# Side-chain swaps in an antibody Fv against TREM-1

The target is the Ig-like V-type domain of human triggering receptor expressed on myeloid cells 1 (TREM-1).

Target sequence: EEKYELKEGQTLDVKCDYTLEKFASSQKAWQIIRDGEMPKTLACTERPSKNSHPVQVGRIILEDYHDHGLLRVRMVNLQVEDSGLYQCVIYQPPKEPHMLFDRIRLVVT

Starting Fv: VH: QVQLVQSGAEVKKPGASVKVSCKASGYNITNAIIHWVRQAPGQGLEWMGRILPKYGTAKYAPRLQDRVTMTRDTSTSTVYMELSSLRSEDTAVYYCARERQGEVLDYWGQGTTVTVSS VL: DVVMTQSPLSLPVTLGQPASISCKSSQSLEDEGGFTDLHWFQQRPGQSPRRLIYKVSNRASGVPDRFSGSGSGTDFTLKISRVEAEDVGVYYCMQDDYTSLTFGQGTRLEIK

The predicted pose of the binder on its target:
């Protein structure tokens, strides 16, 4: 995992890369992980995932750039309660999610 | 501490290629983007492209995309930029610079001078 | 393609006096979330560039509070409240559309 330290009111702004040939249209998701629990999906792109089309769920914005193999994830106006472990995945139930990036340990202070 | 250390100066003839390296330390290169930016003598900064670190997907500035290739070797924590079919106009200092957590160009290499002369 | 235009290109300033640099984009830099990825860099003579201001108005770590950024839409400004000798160099604005980067032409700040 990678530790990211931010202050309240700031934005987490993360790029998660993927291989174009396999995953351009795949649904992508931003998930929080708690010990001993299944990952919880906080936001996901459409099925099929639309190019350069932002999807907003609360303070989370996802934007999938098919031309570049890149998912942008923003968590805006961070709160201390947002601290936790996150992952960026290809969401493909019933198959296990495919992790796109090292898990992020977010610490908001 | 984060460092980007680039390969040494190069002198090339027109039509040749150059490959500049950028060795990263102090962070995991699979978790950050490397951009390449060049600066001709007395001129401004020109973005050349970037490489995504985990899968090596690159995007290049349209002016350069036919001549530039960016690659990386995760086992040596090194990113490479290769520019082919060199012209005198390619004489410049070439910089690598990091992007992480939306902090664009937060650390820069020391620069690599490439001189193209006949 | 976004074009970034700086003015002035050359800025002679007396020590201790304020300085102001303008950066204009050919189209709005505000994204759908209301965020603007406009950044400022300083390049001192003989050195690599360094980041001064990110996302319009946020000072990077270690940057003195005499530097400030402002603006919205297509018009952005970098201000130095009291120019010091160490501020000599070239200043660049840069837009980040999250897939590519575009720099302004640069503004050379000199002590007159």
């Amino acid at each position: 995992e990678e530790k990211y330290e931010l202050k309240e009111g700031q934005t987490l702004d993360v790029k998660c890369d993927y291989t174009l040939e396999k995953f351009a249209s795949s649904q992508k998701a931003w998930q929080i992980i708690r010990d001993g629990e299944m990952p919880k999906t906080l936001a996901c792109t459409e099925r099929p995932s639309k190019n350069s089309h932002p999807v907003q769920v609360g303070r989370i914005i996802l934007e999938d750039y098919h031309d570049h193999g890149l998912l942008r994830v923003r968590m805006v106006n961070l709160q201390v309660e947002d601290s936790g472990l996150y992952q960026c995945v290809i969401y493909q139930p019933p198959k296990e999610p495919h992790m796109l990036f090292d898990r992020i340990r977010l610490v908001v202070t | 501490q984060v460092q980007l250390v680039q390969s040494g100066a190069e002198v090339k003839k027109p039509g040749a290629s150059v490959k500049v390296s950028c060795k990263a330390s102090g962070y995991n290169i699979t978790n950050a983007i490397i951009h390449w930016v060049r600066q001709a003598p007395g001129q401004g900064l020109e973005w050349m492209g970037r490489i995504l670190p985990k899968y090596g997907t690159a995007k290049y500035a349209p002016r350069l995309q036919d001549r530039v290739t960016m690659t990386r070797d995760t086992s040596t924590s090194t990113v490479y930029m290769e520019l082919s079919s060199l012209r005198s106009e390619d004489t410049a200092v070439y910089y690598c610079a990091r992007e992480r957590q939306g902090e664009v160009l937060d650390y820069w290499g020391q620069g690599t001078t490439v001189t193209v002369s006949s | 393609d976004v074009v970034m235009t700086q003015s002035p290109l050359s800025l002679p300033v007396t020590l201790g006096q304020p300085a102001s640099i303008s950066c204009k984009s050919s189209q709005s830099l505000e994204d759908e979330g209301g965020f603007t990825d406009l950044h400022w860099f300083q390049q001192r003579p003989g050195q690599s560039p360094r980041r001064l201001i990110y996302k319009v108005s946020n000072r990077a770590s270690g940057v003195p509070d005499r530097f400030s950024g402002s603006g919205s839409g297509t018009d952005f400004t970098l201000k130095i409240s009291r120019v010091e000798a160490e501020d000599v160099g070239v200043y660049y604005c840069m837009q980040d559309d999250y897939t590519s980067l575009t720099f302004g032409q640069g503004t050379r700040l000199e002590i007159k």

All structures and binding effects described here, however plausible, are computed rather than measured.

## The heavy-chain loops and CDR-L3

Step 1 makes the swap H:R100S in CDR-H3. (H: and L: mark the binder's heavy and light chains, target residues have no prefix, and each chain is numbered sequentially.) H:Arg100 forms a salt bridge with Glu2, hydrogen-bonds to the Lys3 backbone and rests against Tyr4. For the H:R100S variant, the predicted strength of binding shrinks. Serine only grazes Tyr4, and is probably too short, as well as uncharged, to replace arginine. The starting Fv remains the best design so far.

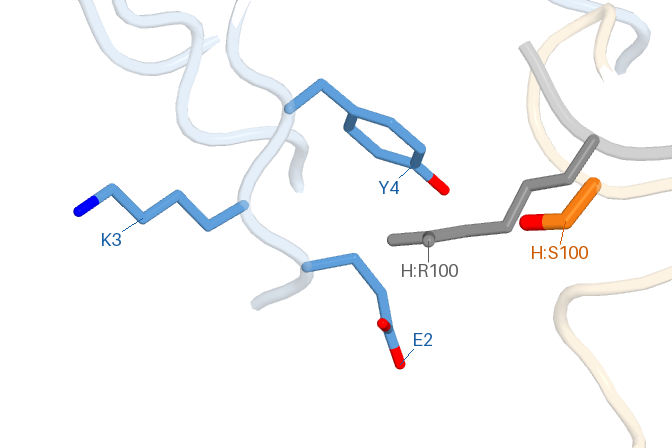
H:R100S beside Glu2, Lys3 and Tyr4, with the old side chain gray, the new one orange and target residues blue. Here and below, any dashes link polar atoms that lie close in one sampled model; only those that persist from model to model count as bonds in the text.

Step 2 combines H:L52F and H:K59A in CDR-H2. H:Leu52 lies against Asp17 and Leu70, and H:Lys59 against His68. Owing to these swaps, the modelled complex weakens greatly, and both are dropped. No reliable binding geometry emerges, so contacts cannot show whether the bulkier ring or the missing lysine is responsible.

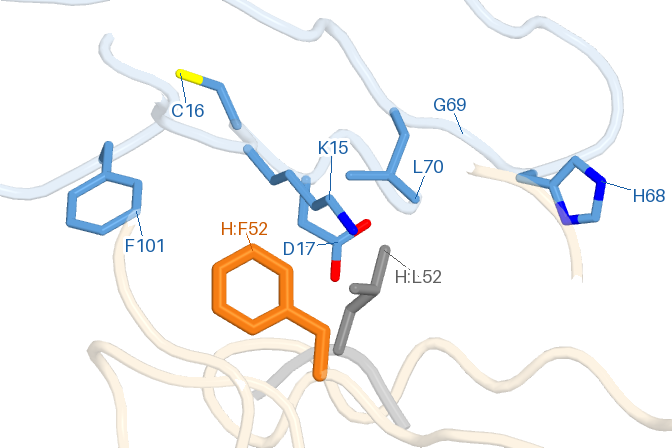
H:L52F among target residues including Asp17, His68 and Leu70.

Step 3 introduces H:K54W and L:Y98W. H:Lys54 touches Leu100 and hydrogen-bonds to that residue's backbone, while its own backbone bonds to Asp17. In CDR-L3, L:Tyr98 hydrogen-bonds to Asp13 and contacts Lys15, Tyr65 and Arg72. Within the binder, the double change slightly increases predicted affinity for the target, and both swaps are carried forward.

H:Trp54 keeps the bond to Asp17 and spreads over Leu100, Phe101 and Asp102. L:Trp98 contacts Lys15, Tyr65, His68 and Leu70, with its hydrogen bond now going to Tyr65. Broader aromatic packing may explain the small gain, but neither swap can be credited alone.

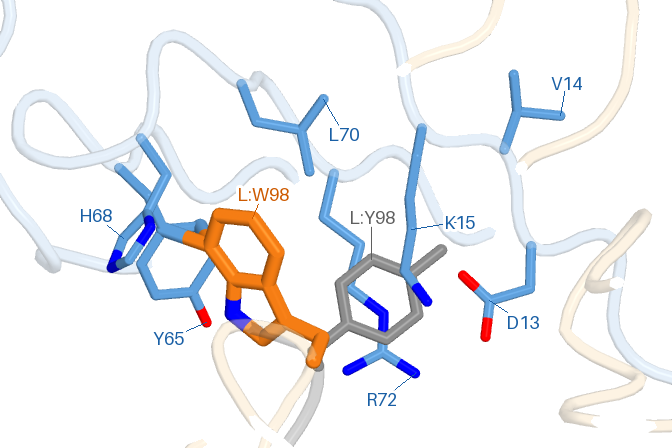
L:Y98W with nearby Asp13, Lys15, Tyr65, His68, Leu70 and Arg72.

Step 4 pairs H:R100T with H:G102V. H:Arg100 engages Glu2, Lys3 and Tyr4, while H:Gly102 makes a backbone-to-backbone hydrogen bond with Asp13 in a target strand. The binder bearing both swaps is predicted to underperform the best design so far and is set aside. H:Thr100 hydrogen-bonds to Tyr4, H:Val102 meets Tyr4 and Leu12, and the binder shifts on the target. These contacts apparently fail to repay the loss of the Glu2 salt bridge and the backbone bonds.

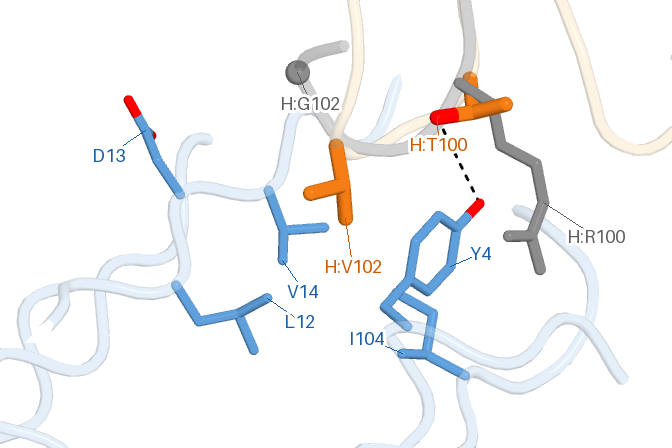
H:R100T and H:G102V near Tyr4, Leu12 and Asp13, with the old binder overlaid on the new pose.

Step 5 tries H:Q101V with H:G102K. H:Gln101 lies against Tyr4, Leu6 and Leu12 and hydrogen-bonds to the Thr11 backbone, next to the link between H:Gly102 and Asp13. For this variant, the computed strength of binding falls sharply, and neither swap is kept. The model finds no dependable placement. The loop may need glycine's small size or flexibility, though this pair alone cannot establish that.

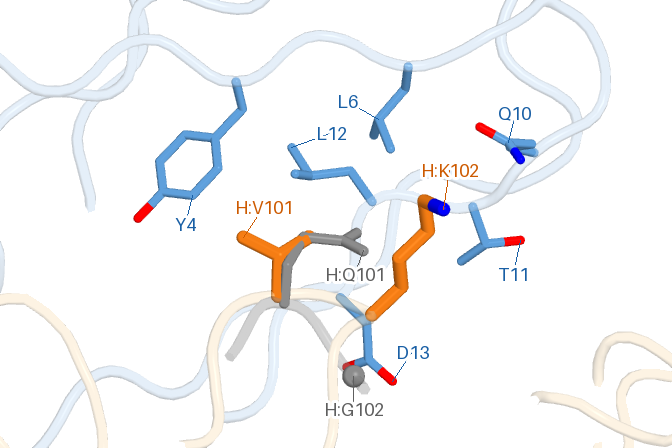
H:Q101V and H:G102K beside Tyr4, Leu6, Thr11, Leu12 and Asp13.

Step 6 makes the single swap H:W54M, replacing the ring that covers Leu100, Phe101 and Asp102. Owing to H:W54M, the predicted complex weakens severely, so tryptophan stays. There is no trustworthy structure to explain why. Methionine may cover this patch poorly, but loss of the ring is unlikely to be the whole reason, since lysine serves here in the starting design.

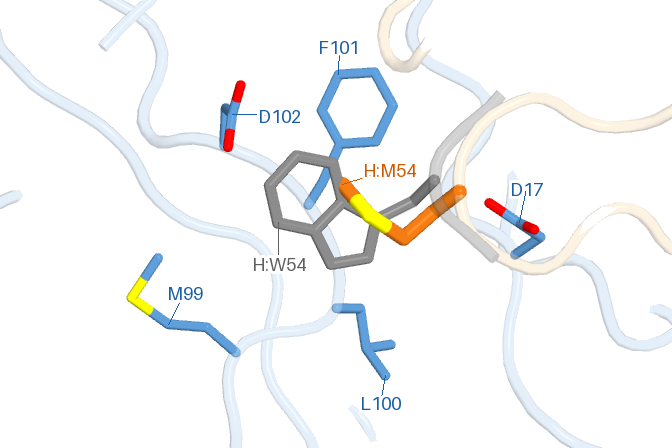
H:W54M near Asp17, Leu100, Phe101 and Asp102.

## CDR-H3, the light-chain loops and their neighbors

Step 7 joins H:Q101V to L:G33V. H:Gln101 contacts Tyr4, Leu6, Thr11 and Leu12, whereas L:Gly33 in CDR-L1 scarcely reaches Ile61. Within the binder, these changes leave predicted affinity about the same, and they are not adopted. H:Val101 retains Tyr4 and Leu12, L:Val33 settles against Pro54 and Ile61, and H:Arg100 loses its salt bridge to Glu2. Gains and losses may cancel. The tolerance of H:Val101 here also points to H:G102K as the likelier problem in step 5.

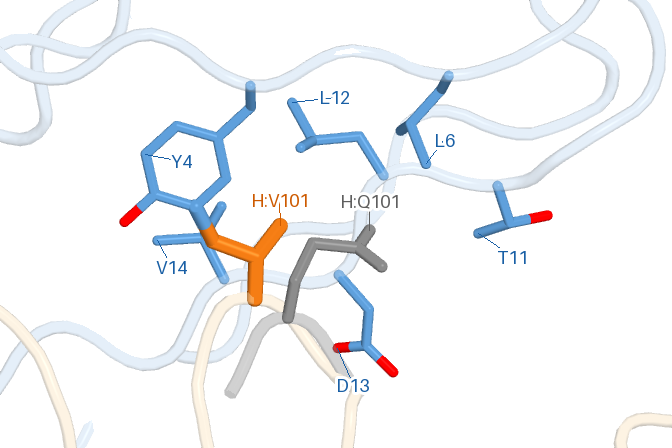
H:Q101V alongside Tyr4, Leu6, Thr11 and Leu12.

Step 8 tests H:Q101M alone, again replacing the glutamine that bonds to Thr11 and lies among Tyr4, Leu6 and Leu12. The binder bearing H:Q101M falls far short of the best design so far in the prediction, and glutamine is retained. Methionine contacts Tyr4, Val14 and Ile104, and its backbone hydrogen-bonds to Tyr4. The Thr11 bond disappears, as does the packing of H:Glu99 against Lys15. The long nonpolar side chain may draw the loop into a less favorable arrangement.

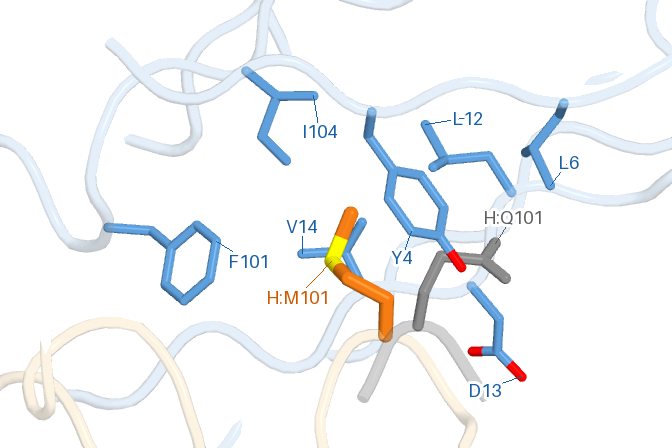
H:Q101M among Tyr4, Leu6, Leu12, Val14 and Ile104.

Step 9 combines L:E32G and L:T99N. L:Glu32 touches Pro54 and sits near the like-charged Glu63, while L:Thr99 leans on His68. For this variant, the predicted strength of binding probably shrinks, and the pair is left behind. L:Asn99 adds a hydrogen bond to His68, but L:Gly32 gives up Pro54 and only brushes Arg74. Glycine might loosen CDR-L1 enough to outweigh both the new bond and the relief of repulsion.

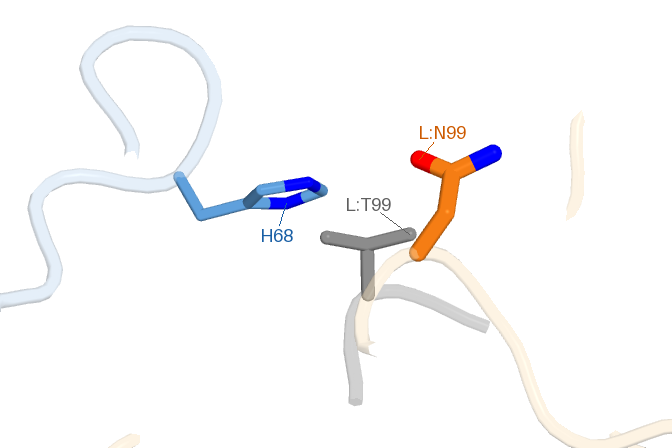
L:T99N next to the target's His68.

Step 10 makes H:R50N and L:K55E. H:Arg50 has only marginal contact with His68. L:Lys55, in CDR-L2, forms a salt bridge with Asp13 but also lies near the positive Arg72. With these swaps, the modelled complex holds about as well as before, and the best design so far is unchanged. H:Asn50 makes no lasting contact, and L:Glu55 faces the negative Asp13. Because the target presents both charges here, reversal may largely trade one repulsion for another.

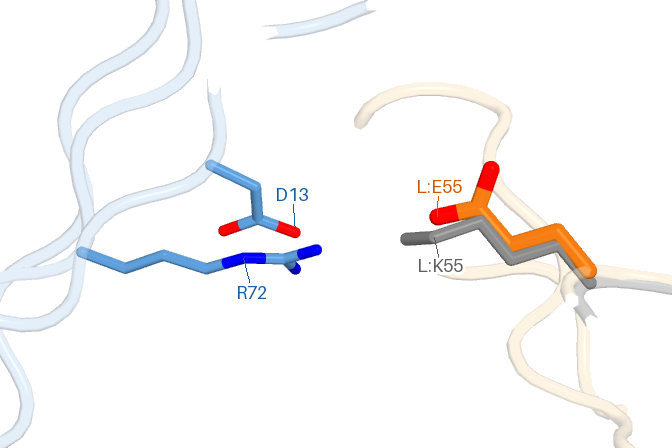
L:K55E with the target's Asp13 and Arg72.

Step 11 couples H:Q101K with L:K55E, replacing both the glutamine at Tyr4, Leu6 and Leu12 and the lysine paired with Asp13. Within the binder, these changes greatly decrease expected affinity, and both are discarded. No well-defined complex is predicted. Since L:K55E is tolerated in step 10, suspicion falls on H:Lys101, whose charge would be costly to bury in a largely nonpolar patch.

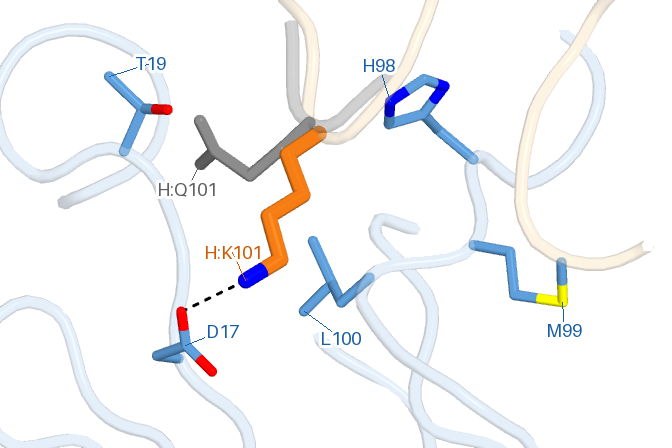
H:Q101K with Asp17, Thr19, His98, Met99 and Leu100, the old binder overlaid on the new pose.

Step 12 pairs H:G102H with L:W98Y. H:Gly102 bonds to the Asp13 backbone, and L:Trp98 contacts Lys15, Tyr65, His68 and Leu70. The binder bearing these swaps is computed to underperform the best design so far by a wide margin and is not kept. Its position on the target is too uncertain to assign contacts. Tyrosine merely restores the starting residue, so histidine is the likelier cause, in line with the other variants that replace H:Gly102.

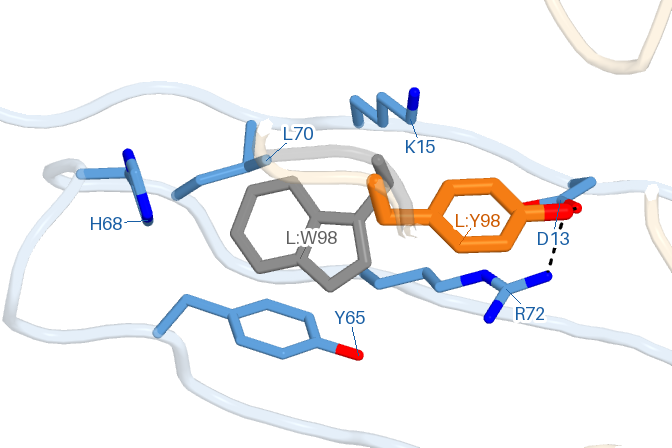
L:W98Y near Asp13, Lys15, Tyr65, His68, Leu70 and Arg72.

## Around CDR-L1 and CDR-H2

Step 13 repeats L:W98Y, now with L:G33Y. L:Trp98 hydrogen-bonds to Tyr65 and covers Lys15, His68 and Leu70, while L:Gly33 only skims Ile61. For this variant, the predicted strength of binding grows greatly, making it the best design so far.

L:Tyr33 lies against Pro54 and Ile61, and L:Tyr98 against Lys15, Tyr65, Leu70 and Arg72. A ring covering nonpolar surface that glycine leaves open is a plausible source of the gain, although the swaps are not tested separately. H:Gly102 loses its bond to Asp13 here, which suggests that glycine's value lies more in size or flexibility than in that bond.

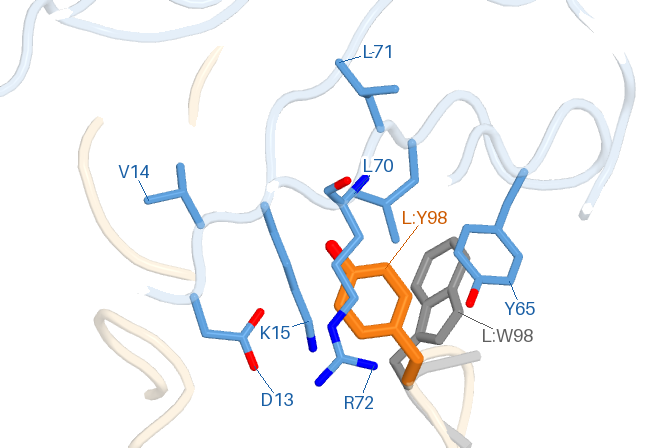
L:W98Y among target residues including Lys15, Tyr65, Leu70 and Arg72.

Step 14 introduces H:R50Y and L:E32V. Both old residues make only glancing contact, H:Arg50 with His68 and L:Glu32 now with Pro54. With these swaps, the predicted complex stays about as stable as before, and neither is carried forward. H:Tyr50 hydrogen-bonds to His68, while L:Val32 finds no consistent partner. The added bond and the removed charge seem to bring little net benefit.

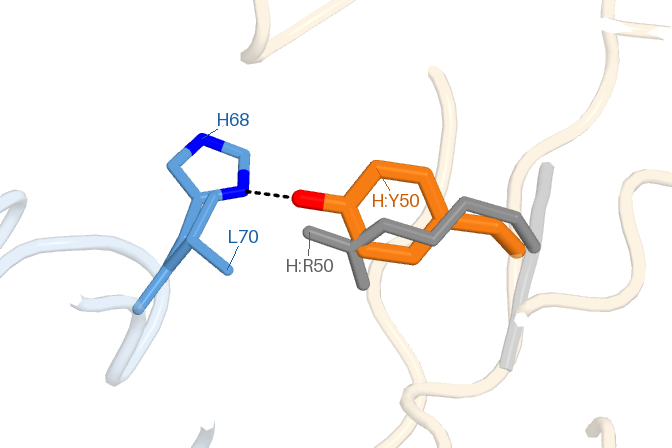
H:R50Y beside His68 and Leu70.

Step 15 makes L:E32P alone, replacing the same glutamate at the fringe of Pro54. Within the binder, the L:E32P change increases predicted affinity for the target and is kept. Proline itself has no persistent target contact, but H:Arg50 gains a hydrogen bond to His68 and H:Lys59 gains one to the Asp67 backbone. Proline restricts its own backbone and may hold CDR-L1 in a shape suited to binding. That would fit the lack of gain in the glycine and valine variants, which also remove the charge.

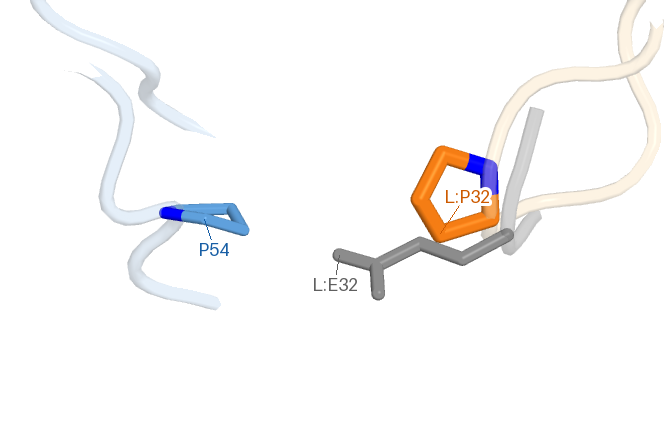
L:E32P near the target's Pro54.

Step 16 combines H:T57D with L:P32E. H:Thr57 just reaches Tyr18, and L:Pro32 has no regular target partner. The binder bearing this pair is predicted to do far worse than the best design so far, so both swaps are rejected. H:Asp57 only grazes Tyr18, Thr19 and Leu20, as L:Glu32 does Pro54. Elsewhere, H:Asn31 loses its hydrogen bond to Asp102 and L:Lys55 its salt bridge to Asp13. Removing proline probably explains part of the drop, and a charge without a partner at H:Asp57 may add to it.

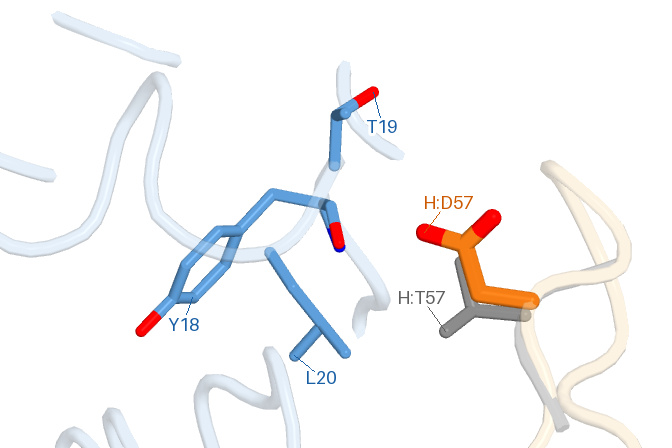
H:T57D beside Tyr18, Thr19 and Leu20.

## The whole interface

The best design overall comes from step 15 and differs from the start by H:K54W, L:E32P and L:G33Y. It is predicted to bind far better than the starting Fv, and its interface is modelled with confidence.

Final Fv: VH: QVQLVQSGAEVKKPGASVKVSCKASGYNITNAIIHWVRQAPGQGLEWMGRILPWYGTAKYAPRLQDRVTMTRDTSTSTVYMELSSLRSEDTAVYYCARERQGEVLDYWGQGTTVTVSS VL: DVVMTQSPLSLPVTLGQPASISCKSSQSLEDPYGFTDLHWFQQRPGQSPRRLIYKVSNRASGVPDRFSGSGSGTDFTLKISRVEAEDVGVYYCMQDDYTSLTFGQGTRLEIK

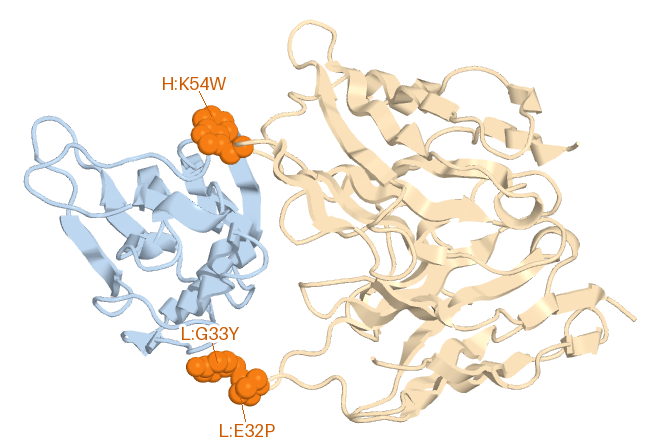
The final complex, with the target pale blue, the binder pale orange and side chains that differ from the start as orange spheres.

On this face of TREM-1, the predictions favor aromatic side chains on separate patches: H:Trp54 over Leu100, Phe101 and Asp102, L:Tyr33 over Pro54, Gln56 and Ile61, and L:Tyr98 against Lys15, Tyr65 and Arg72. They also favor a long, positive H:Arg100 reaching Glu2, and a neutral H:Gln101 beside Tyr4. The final model pairs H:Glu99 with Lys15, L:Asp31 with Arg74 and L:Asp37 with Arg72, and sets H:Tyr55 against Asp17, although no swap tests these positions.

Loop shape appears to matter alongside contact, with the predictions preferring a small, flexible H:Gly102 and a rigid L:Pro32. They argue against shortening H:Arg100 and against methionine in place of H:Trp54 or H:Gln101. On the less direct evidence of paired swaps, they also disfavor enlarging H:Gly102, putting lysine in place of H:Gln101, combining H:L52F with H:K59A, and possibly introducing H:Asp57.